The target is a cupin domain-containing protein from Actinomycetes.

Target sequence: MSMSTVYFSPGARTYWHRHELGQLLTITSGEGLVVSRDGAIARVRAGDMVWTSPGEEHWHGACSDTFLVHNSATIGATEWLEEVDGEDYERASLRQQG

Starting antibody Fv, numbered sequentially along each chain: VH: QVQLVQSGAEVKKPGSSVKVSCKASGGNFKILKLSWVRQAPGQGLEWMGWINAYSGKTNYAQKFQGRVIITADESSNTAYMELNSLKSEDTAVYYCAKKRIPSGWLIYNDKDYPLDIWGQGTMVTVSS VL: DIVLTQTPLSLPVSLGDQASISCRSSQSLLDSGGNNYLHWYLQKPGQSPKLLIYKASNRFSGVPDRFSGSGSGTDFTLKISRVEAEDLGVYFCSQTYQLPPLTFGAGTKLELK

Folding the sequences together gives this model.
Amino acid sequence: MSMSTVYFSPGARTYWHRHELGQLLTITSGEGLVVSRDGAIARVRAGDMVWTSPGEEHWHGACSDTFLVHNSATIGATEWLEEVDGEDYERASLRQQG
Amino acid sequence: QVQLVQSGAEVKKPGSSVKVSCKASGGNFKILKLSWVRQAPGQGLEWMGWINAYSGKTNYAQKFQGRVIITADESSNTAYMELNSLKSEDTAVYYCAKKRIPSGWLIYNDKDYPLDIWGQGTMVTVSS
Amino acid sequence: DIVLTQTPLSLPVSLGDQASISCRSSQSLLDSGGNNYLHWYLQKPGQSPKLLIYKASNRFSGVPDRFSGSGSGTDFTLKISRVEAEDLGVYFCSQTYQLPPLTFGAGTKLELK
């Protein structure tokens, strides 16, 4: 298990990826997105926690107009995949606030 | 570090097609975003399009839409650019180039990514 | 599309001279975070372009410190403090602020007098 604190400037995000045994994200500051390959979009903010299941392809990052800081607890190996399509990022980032 | 090696020079007749290859080595092909850029003799650089190597999604410059096909084959770590209906003004050196990949956590912003590694170029001459 | 205008198109120099090359963008390349998405390449005769400077002022790996980039918004400058023979070639600016398309300046040829 590896643990880290990750900072995203506005508009920044990870590549698509998956974790062999899962990943827990704990949002400490800002607002962001966690998006799965199946189309699920979770908008997150400070105090939120997100679990990504083993092998689930996803990406996460800041919204276009905010920063994001989260802790991550990653279990197992990480396989990095392709970049997030810019149009898909913009669409997800511009969704209405809940 | 990723290296990009392209196929050799080609001489073509007007109306024909050319397919240039770009083999990537020394890195993870899945994360590559590869552009094709051409340069006519004595001229500047002209972006033709890009491909996400894993997804196969492409984006083409409007000038080449309908004439260019960019593909990628993960099993051979090779991208291809095919240009159809060749004209004499298509005589140029054709480069493949990869988008810069951030170190560490692969956290990126679309704007942060100049083309950092270029293939050696492929001369395509179109003449009758 | 963002248009990049380079001046001069040809810059004759003697070895040891300071050289200065300008790139002007049709719109601002500065984001709200203070980054300028303007990059510089050198293409030596018979070679592919090589990245020199990214985000206006950051030297790419292995680039000598005699190269420096500056500017913000729409106006950018590449300087070479003391030109060496290996610096001769064509310099291009490029932008990544608005994609697609990736766009380039027309180039500045640095050549001996």
């Amino acid at each position: 298990m590896s643990m880290s604190t990750v900072y995203f400037s506005p508009g920044a995000r990870t590549y698509w990826h998956r974790h062999e045994l899962g990943q827990l994200l704990t949002i400490t500051s800002g607002e962001g997105l966690v998006v799965s390959r199946d189309g699920a979009i979770a908008r997150v903010r400070a105090g939120d926690m997100v679990w990504t299941s083993p092998g689930e392809e996803h990406w996460h990052g800041a919204c276009s107009d905010t920063f994001l800081v989260h802790n991550s607890a990653t279990i197992g190996a990480t396989e990095w995949l392709e970049e997030v399509d810019g149009e898909d990022y913009e669409r997800a980032s511009l969704r209405q606030q809940g | 570090q990723v290296q990009l090696v392209q196929s050799g020079a080609e001489v073509k007749k007007p109306g024909s097609s050319v397919k240039v290859s770009c083999k990537a080595s020394g890195g993870n092909f899945k994360i590559l975003k590869l552009s094709w850029v051409r340069q006519a003799p004595g001229q500047g650089l002209e972006w033709m399009g890009w491909i996400n190597a894993y997804s196969g999604k492409t984006n083409y410059a409007q000038k080449f839409q309908g004439r260019v096909i960019i593909t990628a084959d993960e099993s051979s770590n090779t991208a291809y650019m095919e240009l159809n209906s060749l004209k004499s003004e298509d005589t140029a050196v054709y480069y493949c180039a990869k988008k810069r990949i951030p170190s560490g956590w692969l956290i990126y912003n679309d704007k942060d990514y100049p083309l950092d590694i270029w293939g050696q170029g492929t001369m395509v001459t179109v003449s009758s | 599309d963002i248009v990049l205008t380079q001046t001069p198109l040809s810059l004759p120099v003697s070895l040891g001279d300071q050289a200065s090359i300008s790139c002007r963008s049709s719109q601002s390349l500065l984001d709200s975070g203070g980054n300028n998405y303007l990059h510089w390449y050198l293409q030596k005769p018979g070679q592919s372009p090589k990245l020199l400077i990214y985000k206006a002022s950051n030297r790419f790996s292995g680039v000598p410190d005699r190269f420096s980039g500056s500017g913000s918004g729409t106006d950018f400058t590449l300087k070479i403090s003391r030109v060496e023979a290996e610096d001769l070639g064509v310099y291009f600016c490029s932008q990544t602020y608005q994609l697609p398309p990736l766009t380039f300046g027309a180039g500045t040829k640095l050549e001996l007098k």

All structures and binding changes here come from a computational model judging predicted interfaces, not from measurement.

## Heavy-chain I31P

What happens when proline replaces heavy-chain Ile31 in CDR-H1?

Prediction: The mutant ranks far lower than its parent, the starting design. Ile31 rests against target Tyr15, Trp80 and Leu81, whereas the proline version cannot be reliably placed on the target. Lost hydrophobic packing or a constrained backbone could be responsible.

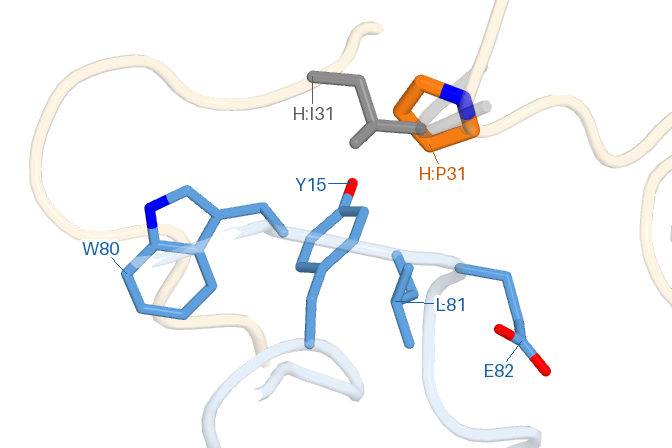
Heavy-chain I31P, with the old side chain gray, the new one orange, and target Tyr15, Trp80, Leu81 and Glu82 blue. In every panel, a dashed line is a polar contact in that particular model; the text follows the consensus of the predictions, so the two can differ.

## Heavy-chain L106G

How does CDR-H3 fare with glycine in place of heavy-chain Leu106?

Prediction: The calculation disfavors it. Glycine keeps the backbone hydrogen bond to target Tyr15 but gives up leucine's packing against Tyr15 and Trp80, suggesting that covering these aromatic rings matters.

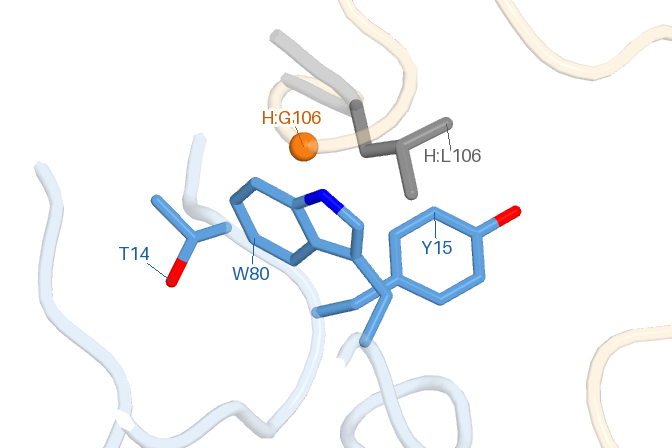
Heavy-chain L106G beside target Thr14, Tyr15 and Trp80.

## Heavy-chain I31L and D110N

What comes of pairing I31L in CDR-H1 with D110N in CDR-H3?

Prediction: The pair underperforms in silico. In the parent, heavy-chain Ile31 covers a hydrophobic patch, and Asp110 forms a salt bridge with target Arg13 while lying near the like-charged Glu83. The mutant's placement is uncertain, so contacts cannot show which mutation is costly.

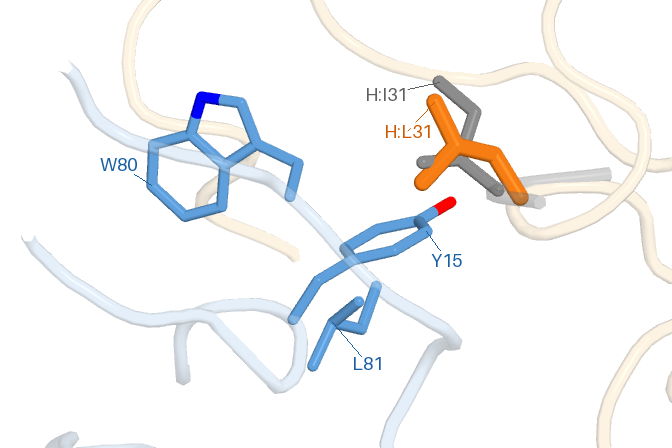
Heavy-chain I31L with target Tyr15, Trp80 and Leu81.

## Heavy-chain N28V and N52R

What if two asparagines, in CDR-H1 and CDR-H2, become valine and arginine?

Prediction: The ranking is essentially unchanged, and the parent stays. Heavy-chain Val28 loses a glancing contact with target Trp80, while Arg52 trades one with target Glu83 for packing against Glu82. Heavy-chain Tyr54 and Ser55 gain hydrogen bonds to target Arg18 and Glu82, respectively, without a clear net benefit.

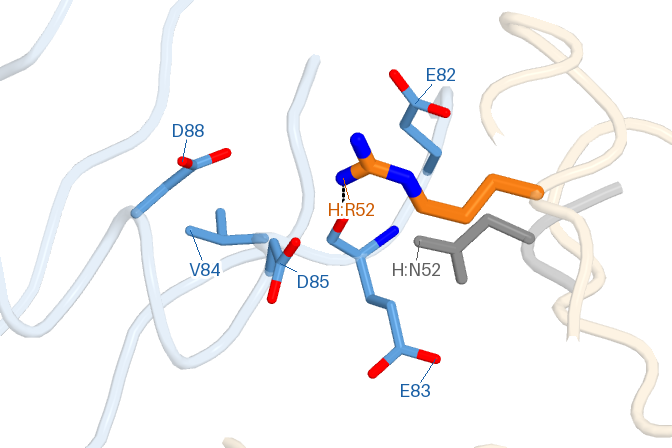
Heavy-chain N52R near target Glu82, Glu83, Asp85 and Asp88.

## Heavy-chain K30R and I31Y

How does CDR-H1 respond to arginine and tyrosine side by side?

Prediction: This mutant is strongly disfavored. The parent's heavy-chain Lys30 pairs with target Glu79, close to the positive Arg18, and its Ile31 supplies hydrophobic packing. Arginine preserves the charge, so added bulk is a plausible problem, but there is no dependable model of the complex to confirm it.

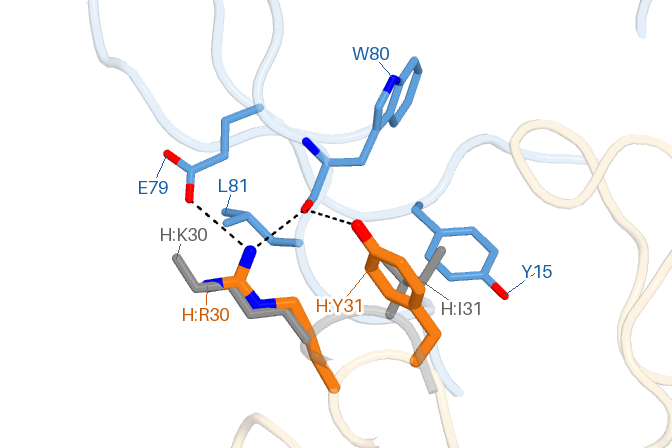
Heavy-chain K30R and I31Y with target Tyr15, Glu79, Trp80 and Leu81.

## Heavy-chain K57G, I107S and D110A

What follows from shrinking three side chains across CDR-H2 and CDR-H3?

Prediction: The mutant ranks about level with the parent and is not kept. Salt bridges to target Asp88 and Arg13 disappear, as does packing on Val6 and Phe8, and heavy-chain Leu106 leaves target Trp80. In exchange, heavy-chain Ser107 hydrogen-bonds to target Glu83 and the Arg13 backbone, and heavy-chain Tyr54 to target Arg18. Gains and losses appear to cancel.

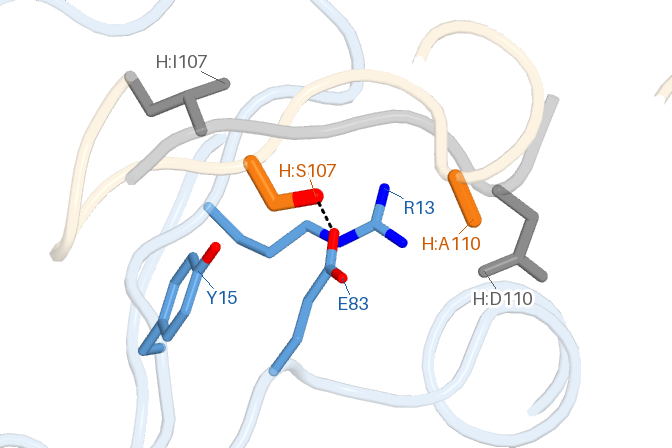
Heavy-chain I107S and D110A near target Arg13, Tyr15 and Glu83, with the parent overlaid on the mutant's pose.

## Heavy-chain I31P, L32S and N52L

What does proline 31 do alongside a neighboring serine and a leucine in CDR-H2?

Prediction: The combination ranks higher and becomes the parent. Heavy-chain Pro31 keeps contact with target Tyr15, loses Trp80 and Leu81, and gains a backbone hydrogen bond to Glu83. Heavy-chain Ser32 grazes that glutamate, and Leu52 packs against target Glu82 and Glu83, where asparagine hardly reached. Target Asp85 also gains a salt bridge from heavy-chain Lys33 and packing from heavy-chain Trp50.

Proline alone ranks far lower, so its effect evidently depends on its companions, though their contributions cannot be separated.

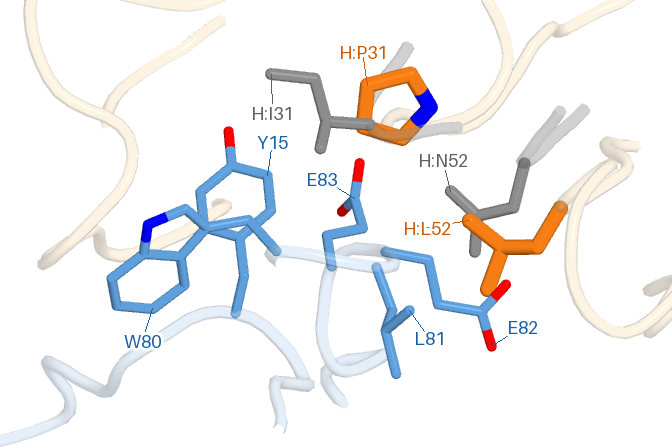
Heavy-chain I31P and N52L with target Tyr15, Trp80, Leu81, Glu82 and Glu83.

## Heavy-chain Y54N and Y108R, light-chain L99V

What results from replacing tyrosines in CDR-H2 and CDR-H3 while shortening a CDR-L3 leucine?

Prediction: The mutant underperforms by a wide margin. In the parent, heavy-chain Tyr54 hydrogen-bonds to target Arg18 and Glu57, and heavy-chain Tyr108 lies across target Arg13, Thr14, Tyr15, Glu83 and Val84. Light-chain Leu99 only brushes target Glu87. The mutant has no trustworthy docked position, but the lost tyrosines are the likelier cause.

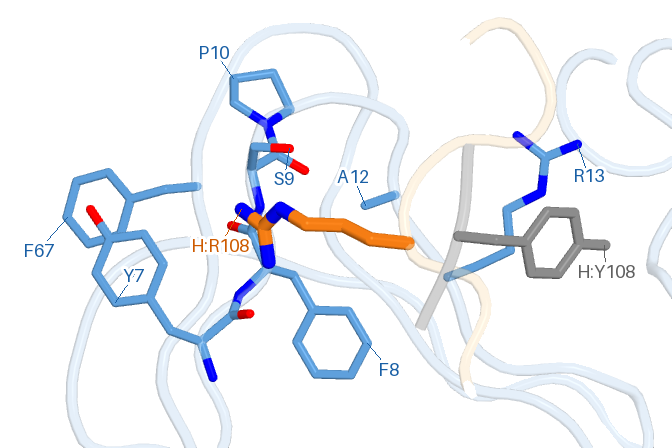
Heavy-chain Y108R, overlaid on the parent's pose, near target Tyr7, Phe8, Pro10, Arg13 and Phe67.

## Heavy-chain W105P

What is the effect of exchanging a CDR-H3 tryptophan for proline?

Prediction: The calculation favors this mutation, and it is carried forward. Heavy-chain Trp105 lies against target Tyr15 and Trp80, while proline makes no lasting contact. However, heavy-chain Leu106 recovers the packing and backbone hydrogen bond with target Tyr15 seen in the starting design. Proline may shape the loop, or free space, so that its neighbor sits better.

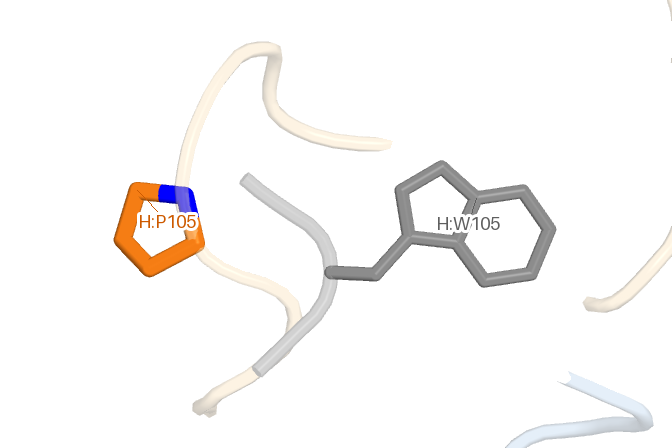
Heavy-chain W105P, with the parent overlaid on the mutant's pose and no target residue near enough to draw.

## Heavy-chain N59I

How does isoleucine compare with asparagine at this CDR-H2 position?

Prediction: It ranks lower. Heavy-chain Asn59 hydrogen-bonds to target Glu87, which the nonpolar isoleucine can only skim. A new salt bridge between heavy-chain Lys57 and target Asp85 apparently does not make up the loss.

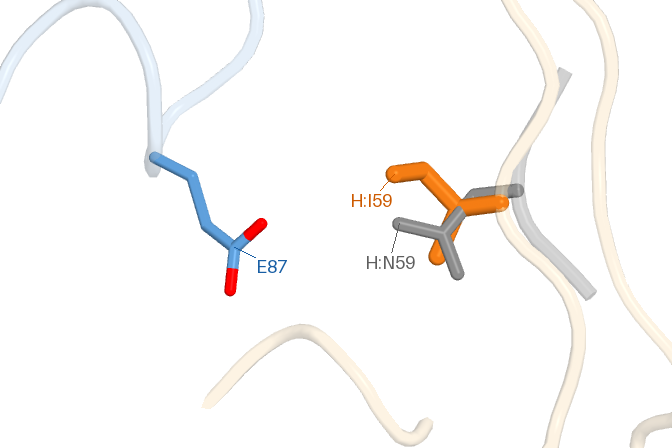
Heavy-chain N59I beside target Glu87.

## Heavy-chain I107Y

What happens when an aromatic ring replaces this CDR-H3 isoleucine?

Prediction: The mutant is disfavored. Heavy-chain Ile107 sits against target Val6 and Phe8, whereas tyrosine meets Phe8 and Ala12. Next door, heavy-chain Tyr108 loses its packing on target Arg13 and Thr14, so the larger ring may be disturbing the loop's fit.

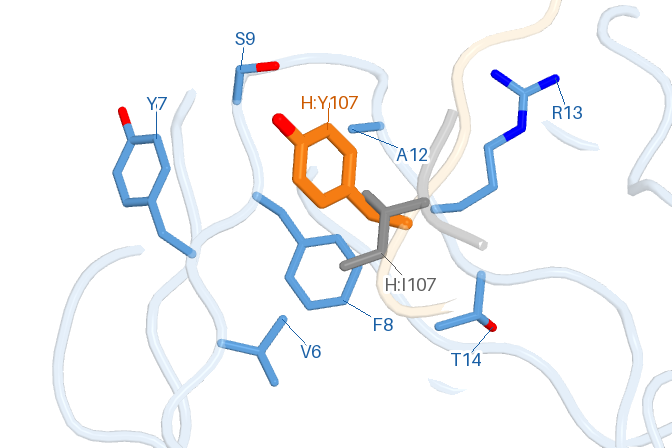
Heavy-chain I107Y among target Val6, Phe8, Ala12, Arg13 and Thr14.

## Heavy-chain P31Y

How does tyrosine fare at position 31 in the current CDR-H1?

Prediction: It underperforms the parent in silico. The backbone hydrogen bond to target Glu83 survives, but packing shifts from Tyr15 to Leu81 and Glu82. Heavy-chain Tyr54, which also uses those two residues, loses its hydrogen bonds to target Arg18 and Glu57. The two tyrosines may compete for space.

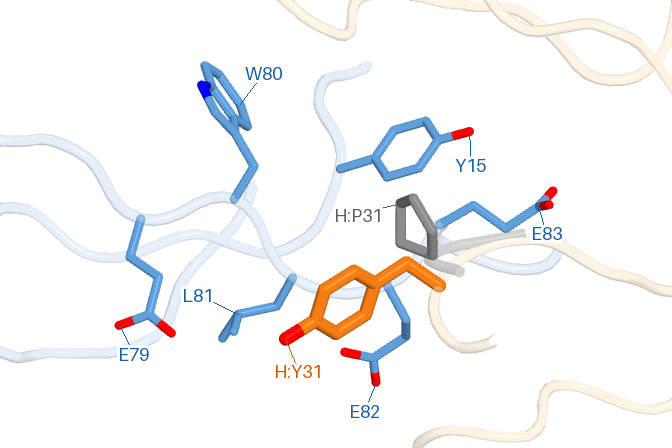
Heavy-chain P31Y with target Tyr15, Trp80, Leu81, Glu82 and Glu83.

## Heavy-chain S32T, S55T and I107L

What do three conservative mutations, one in each heavy-chain CDR, add up to?

Prediction: Together they rank lower. Heavy-chain Thr32 gains contact with target Tyr15, but Thr55 lacks serine's hydrogen bonds to target Glu82, and Leu107 reaches target Phe8 without Val6. Heavy-chain Tyr54 also lets go of target Arg18 and Glu57. Any of these losses could contribute.

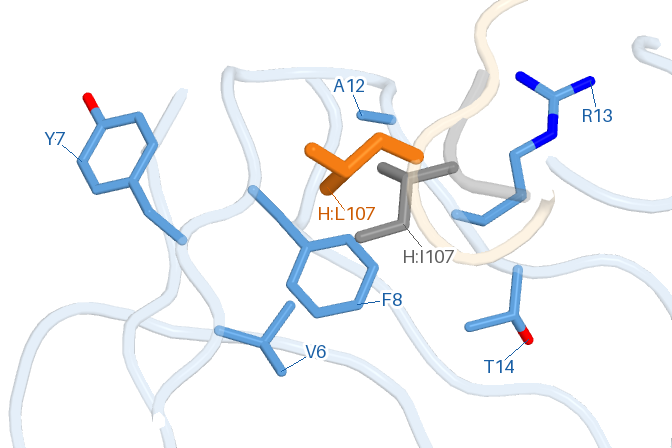
Heavy-chain I107L near target Val6, Phe8, Ala12 and Arg13.

## Heavy-chain Y54D, I101L and K111V

What if CDR-H2 gains an aspartate while CDR-H3 takes leucine and valine?

Prediction: The calculation heavily disfavors the set. Heavy-chain Asp54 loses tyrosine's bonds to target Arg18 and Glu57 and, despite bonding to the backbone of Glu82, brings a negative charge beside that acid. Heavy-chain Ser55 loses its bonds to target Glu82, and heavy-chain Lys33 its salt bridge to target Asp85.

In CDR-H3, Leu101 packs more fully on target Tyr15, and position 111 stays out of contact. Aspartate is therefore the main suspect, although it is not tested alone.

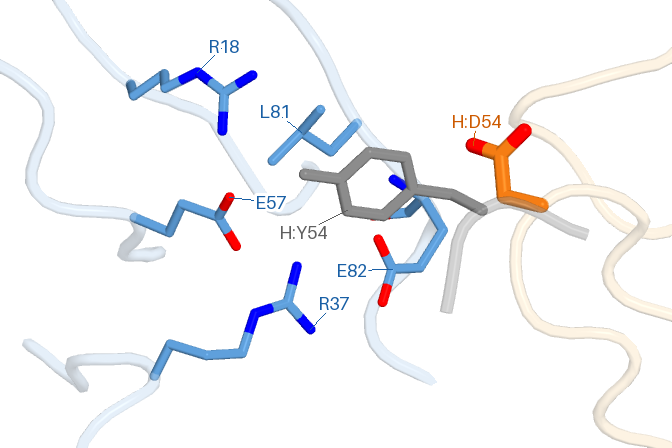
Heavy-chain Y54D with target Arg18, Arg37, Glu57, Leu81 and Glu82.

## Heavy-chain K99R and L106M

How does CDR-H3 respond to a different positive residue and a different hydrophobic one?

Prediction: The ranking hardly moves, and the parent is retained. Heavy-chain Met106 reproduces leucine's contacts with target Tyr15 and Trp80. Heavy-chain Arg99 loses lysine's salt bridge to target Glu83, so either that bridge adds little or methionine offsets its loss.

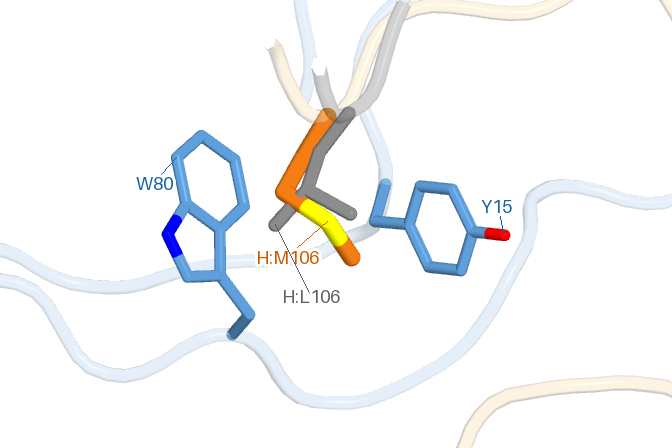
Heavy-chain L106M beside target Tyr15 and Trp80.

## Heavy-chain L52H, L106F and N109T

What comes of histidine in CDR-H2 with phenylalanine and threonine in CDR-H3?

Prediction: This mutant ranks far below the parent. Heavy-chain Phe106 keeps leucine's contacts, and Thr109 settles against target Gly11 and Ala12. Heavy-chain His52, however, scarcely reaches target Glu82 and Glu83. Heavy-chain Lys33 loses its packing and backbone hydrogen bond with target Glu83, and heavy-chain Pro31 leaves target Tyr15. A looser fit along the acidic stretch may explain the drop, but no single mutation is isolated.

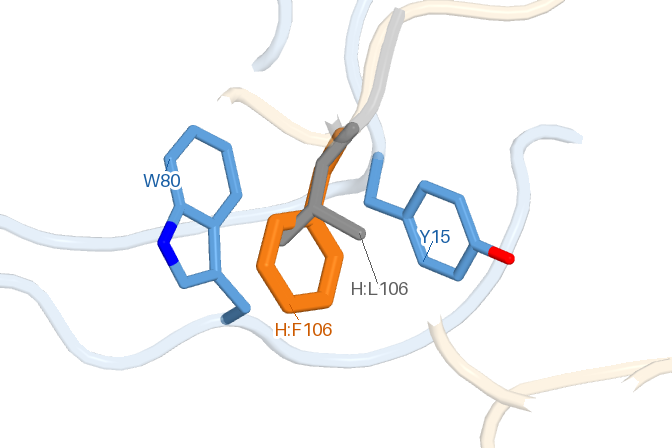
Heavy-chain L106F beside target Tyr15 and Trp80.

## Heavy-chain S32D and D110N

What happens when CDR-H1 gains a negative charge and CDR-H3 gives one up?

Prediction: The pair is disfavored. Heavy-chain Asp32 hydrogen-bonds to target Tyr15 but sits near the negative Glu83. Heavy-chain Asn110 avoids like charges at target Glu83 and Asp85, yet reduces the Arg13 salt bridge to a hydrogen bond and loses a bond to the Gly86 backbone. The exchange seems to cost more than it relieves.

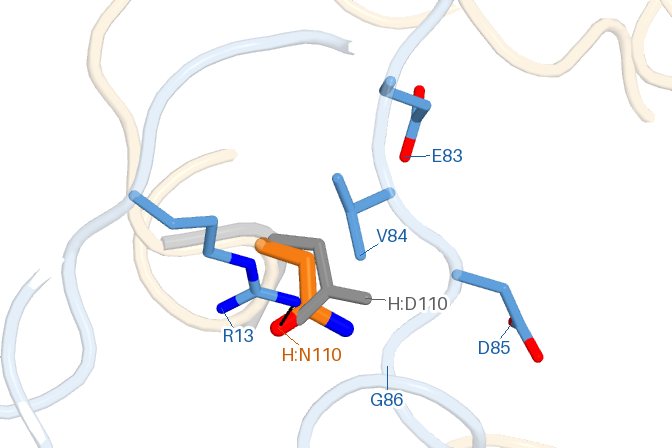
Heavy-chain D110N near target Arg13, Glu83, Asp85 and Gly86.

## Heavy-chain P31I and L106M

What if isoleucine returns to CDR-H1 while methionine enters CDR-H3?

Prediction: The mutant outperforms the parent in silico and is kept. Heavy-chain Ile31 again covers target Tyr15, Trp80 and Leu81, while retaining the backbone hydrogen bond to Glu83. Heavy-chain Met106 preserves leucine's contacts, and Pro102 now meets target Tyr15. Fuller coverage of this hydrophobic patch is a likely reason, though the credit belongs to the pair.

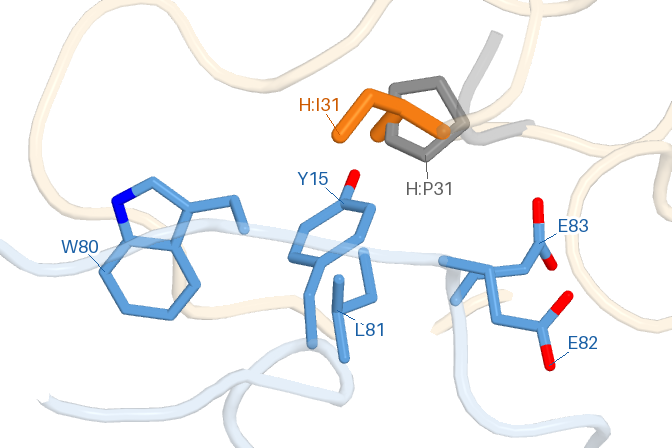
Heavy-chain P31I with target Tyr15, Trp80, Leu81, Glu82 and Glu83.

## What the predictions favor

This last mutant is the best design and ranks far higher than the start, with a confidently predicted interface. It carries heavy-chain L32S, N52L, W105P and L106M.

Final sequence: VH: QVQLVQSGAEVKKPGSSVKVSCKASGGNFKISKLSWVRQAPGQGLEWMGWILAYSGKTNYAQKFQGRVIITADESSNTAYMELNSLKSEDTAVYYCAKKRIPSGPMIYNDKDYPLDIWGQGTMVTVSS VL: DIVLTQTPLSLPVSLGDQASISCRSSQSLLDSGGNNYLHWYLQKPGQSPKLLIYKASNRFSGVPDRFSGSGSGTDFTLKISRVEAEDLGVYFCSQTYQLPPLTFGAGTKLELK

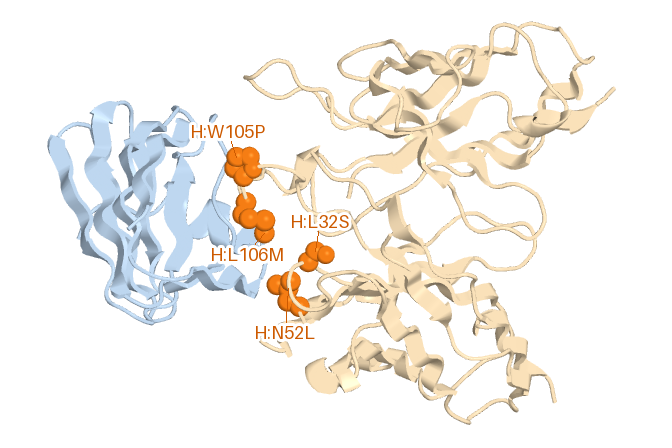
The whole final complex, with the target pale blue, the binder pale orange and side chains that differ from the start as orange spheres.

The predictions favor nonaromatic, hydrophobic cover for target Tyr15, Trp80 and Leu81, supplied by heavy-chain Ile31 and methionine or leucine at 106, with proline at 105. Nearby, heavy-chain Ile107 suits target Val6 and Phe8, while the backbones of heavy-chain Met106 and Tyr108 pair with those of target Tyr15 and Arg13.

Along the target's acidic stretch from Glu79 to Asp88, the favored design offers lysines at heavy-chain 30, 33, 57 and 99, hydrogen bonds from Ser55 and Asn59, and packing from Trp50 and Leu52. The salt bridges from 57 and 99 can each be lost in combinations that rank about level. Heavy-chain Tyr54 links target Arg18 and Glu57, and heavy-chain Asp110 pairs with target Arg13.

On the heavy chain, single mutations argue against glycine at 106, isoleucine at 59, tyrosine at 31 or 107, and proline at 31 without supporting changes. Combined mutations suggest, less certainly, avoiding aspartate at 32 or 54 beside the target's glutamates, asparagine at 110, histidine at 52, and the loss of Tyr54 or Tyr108.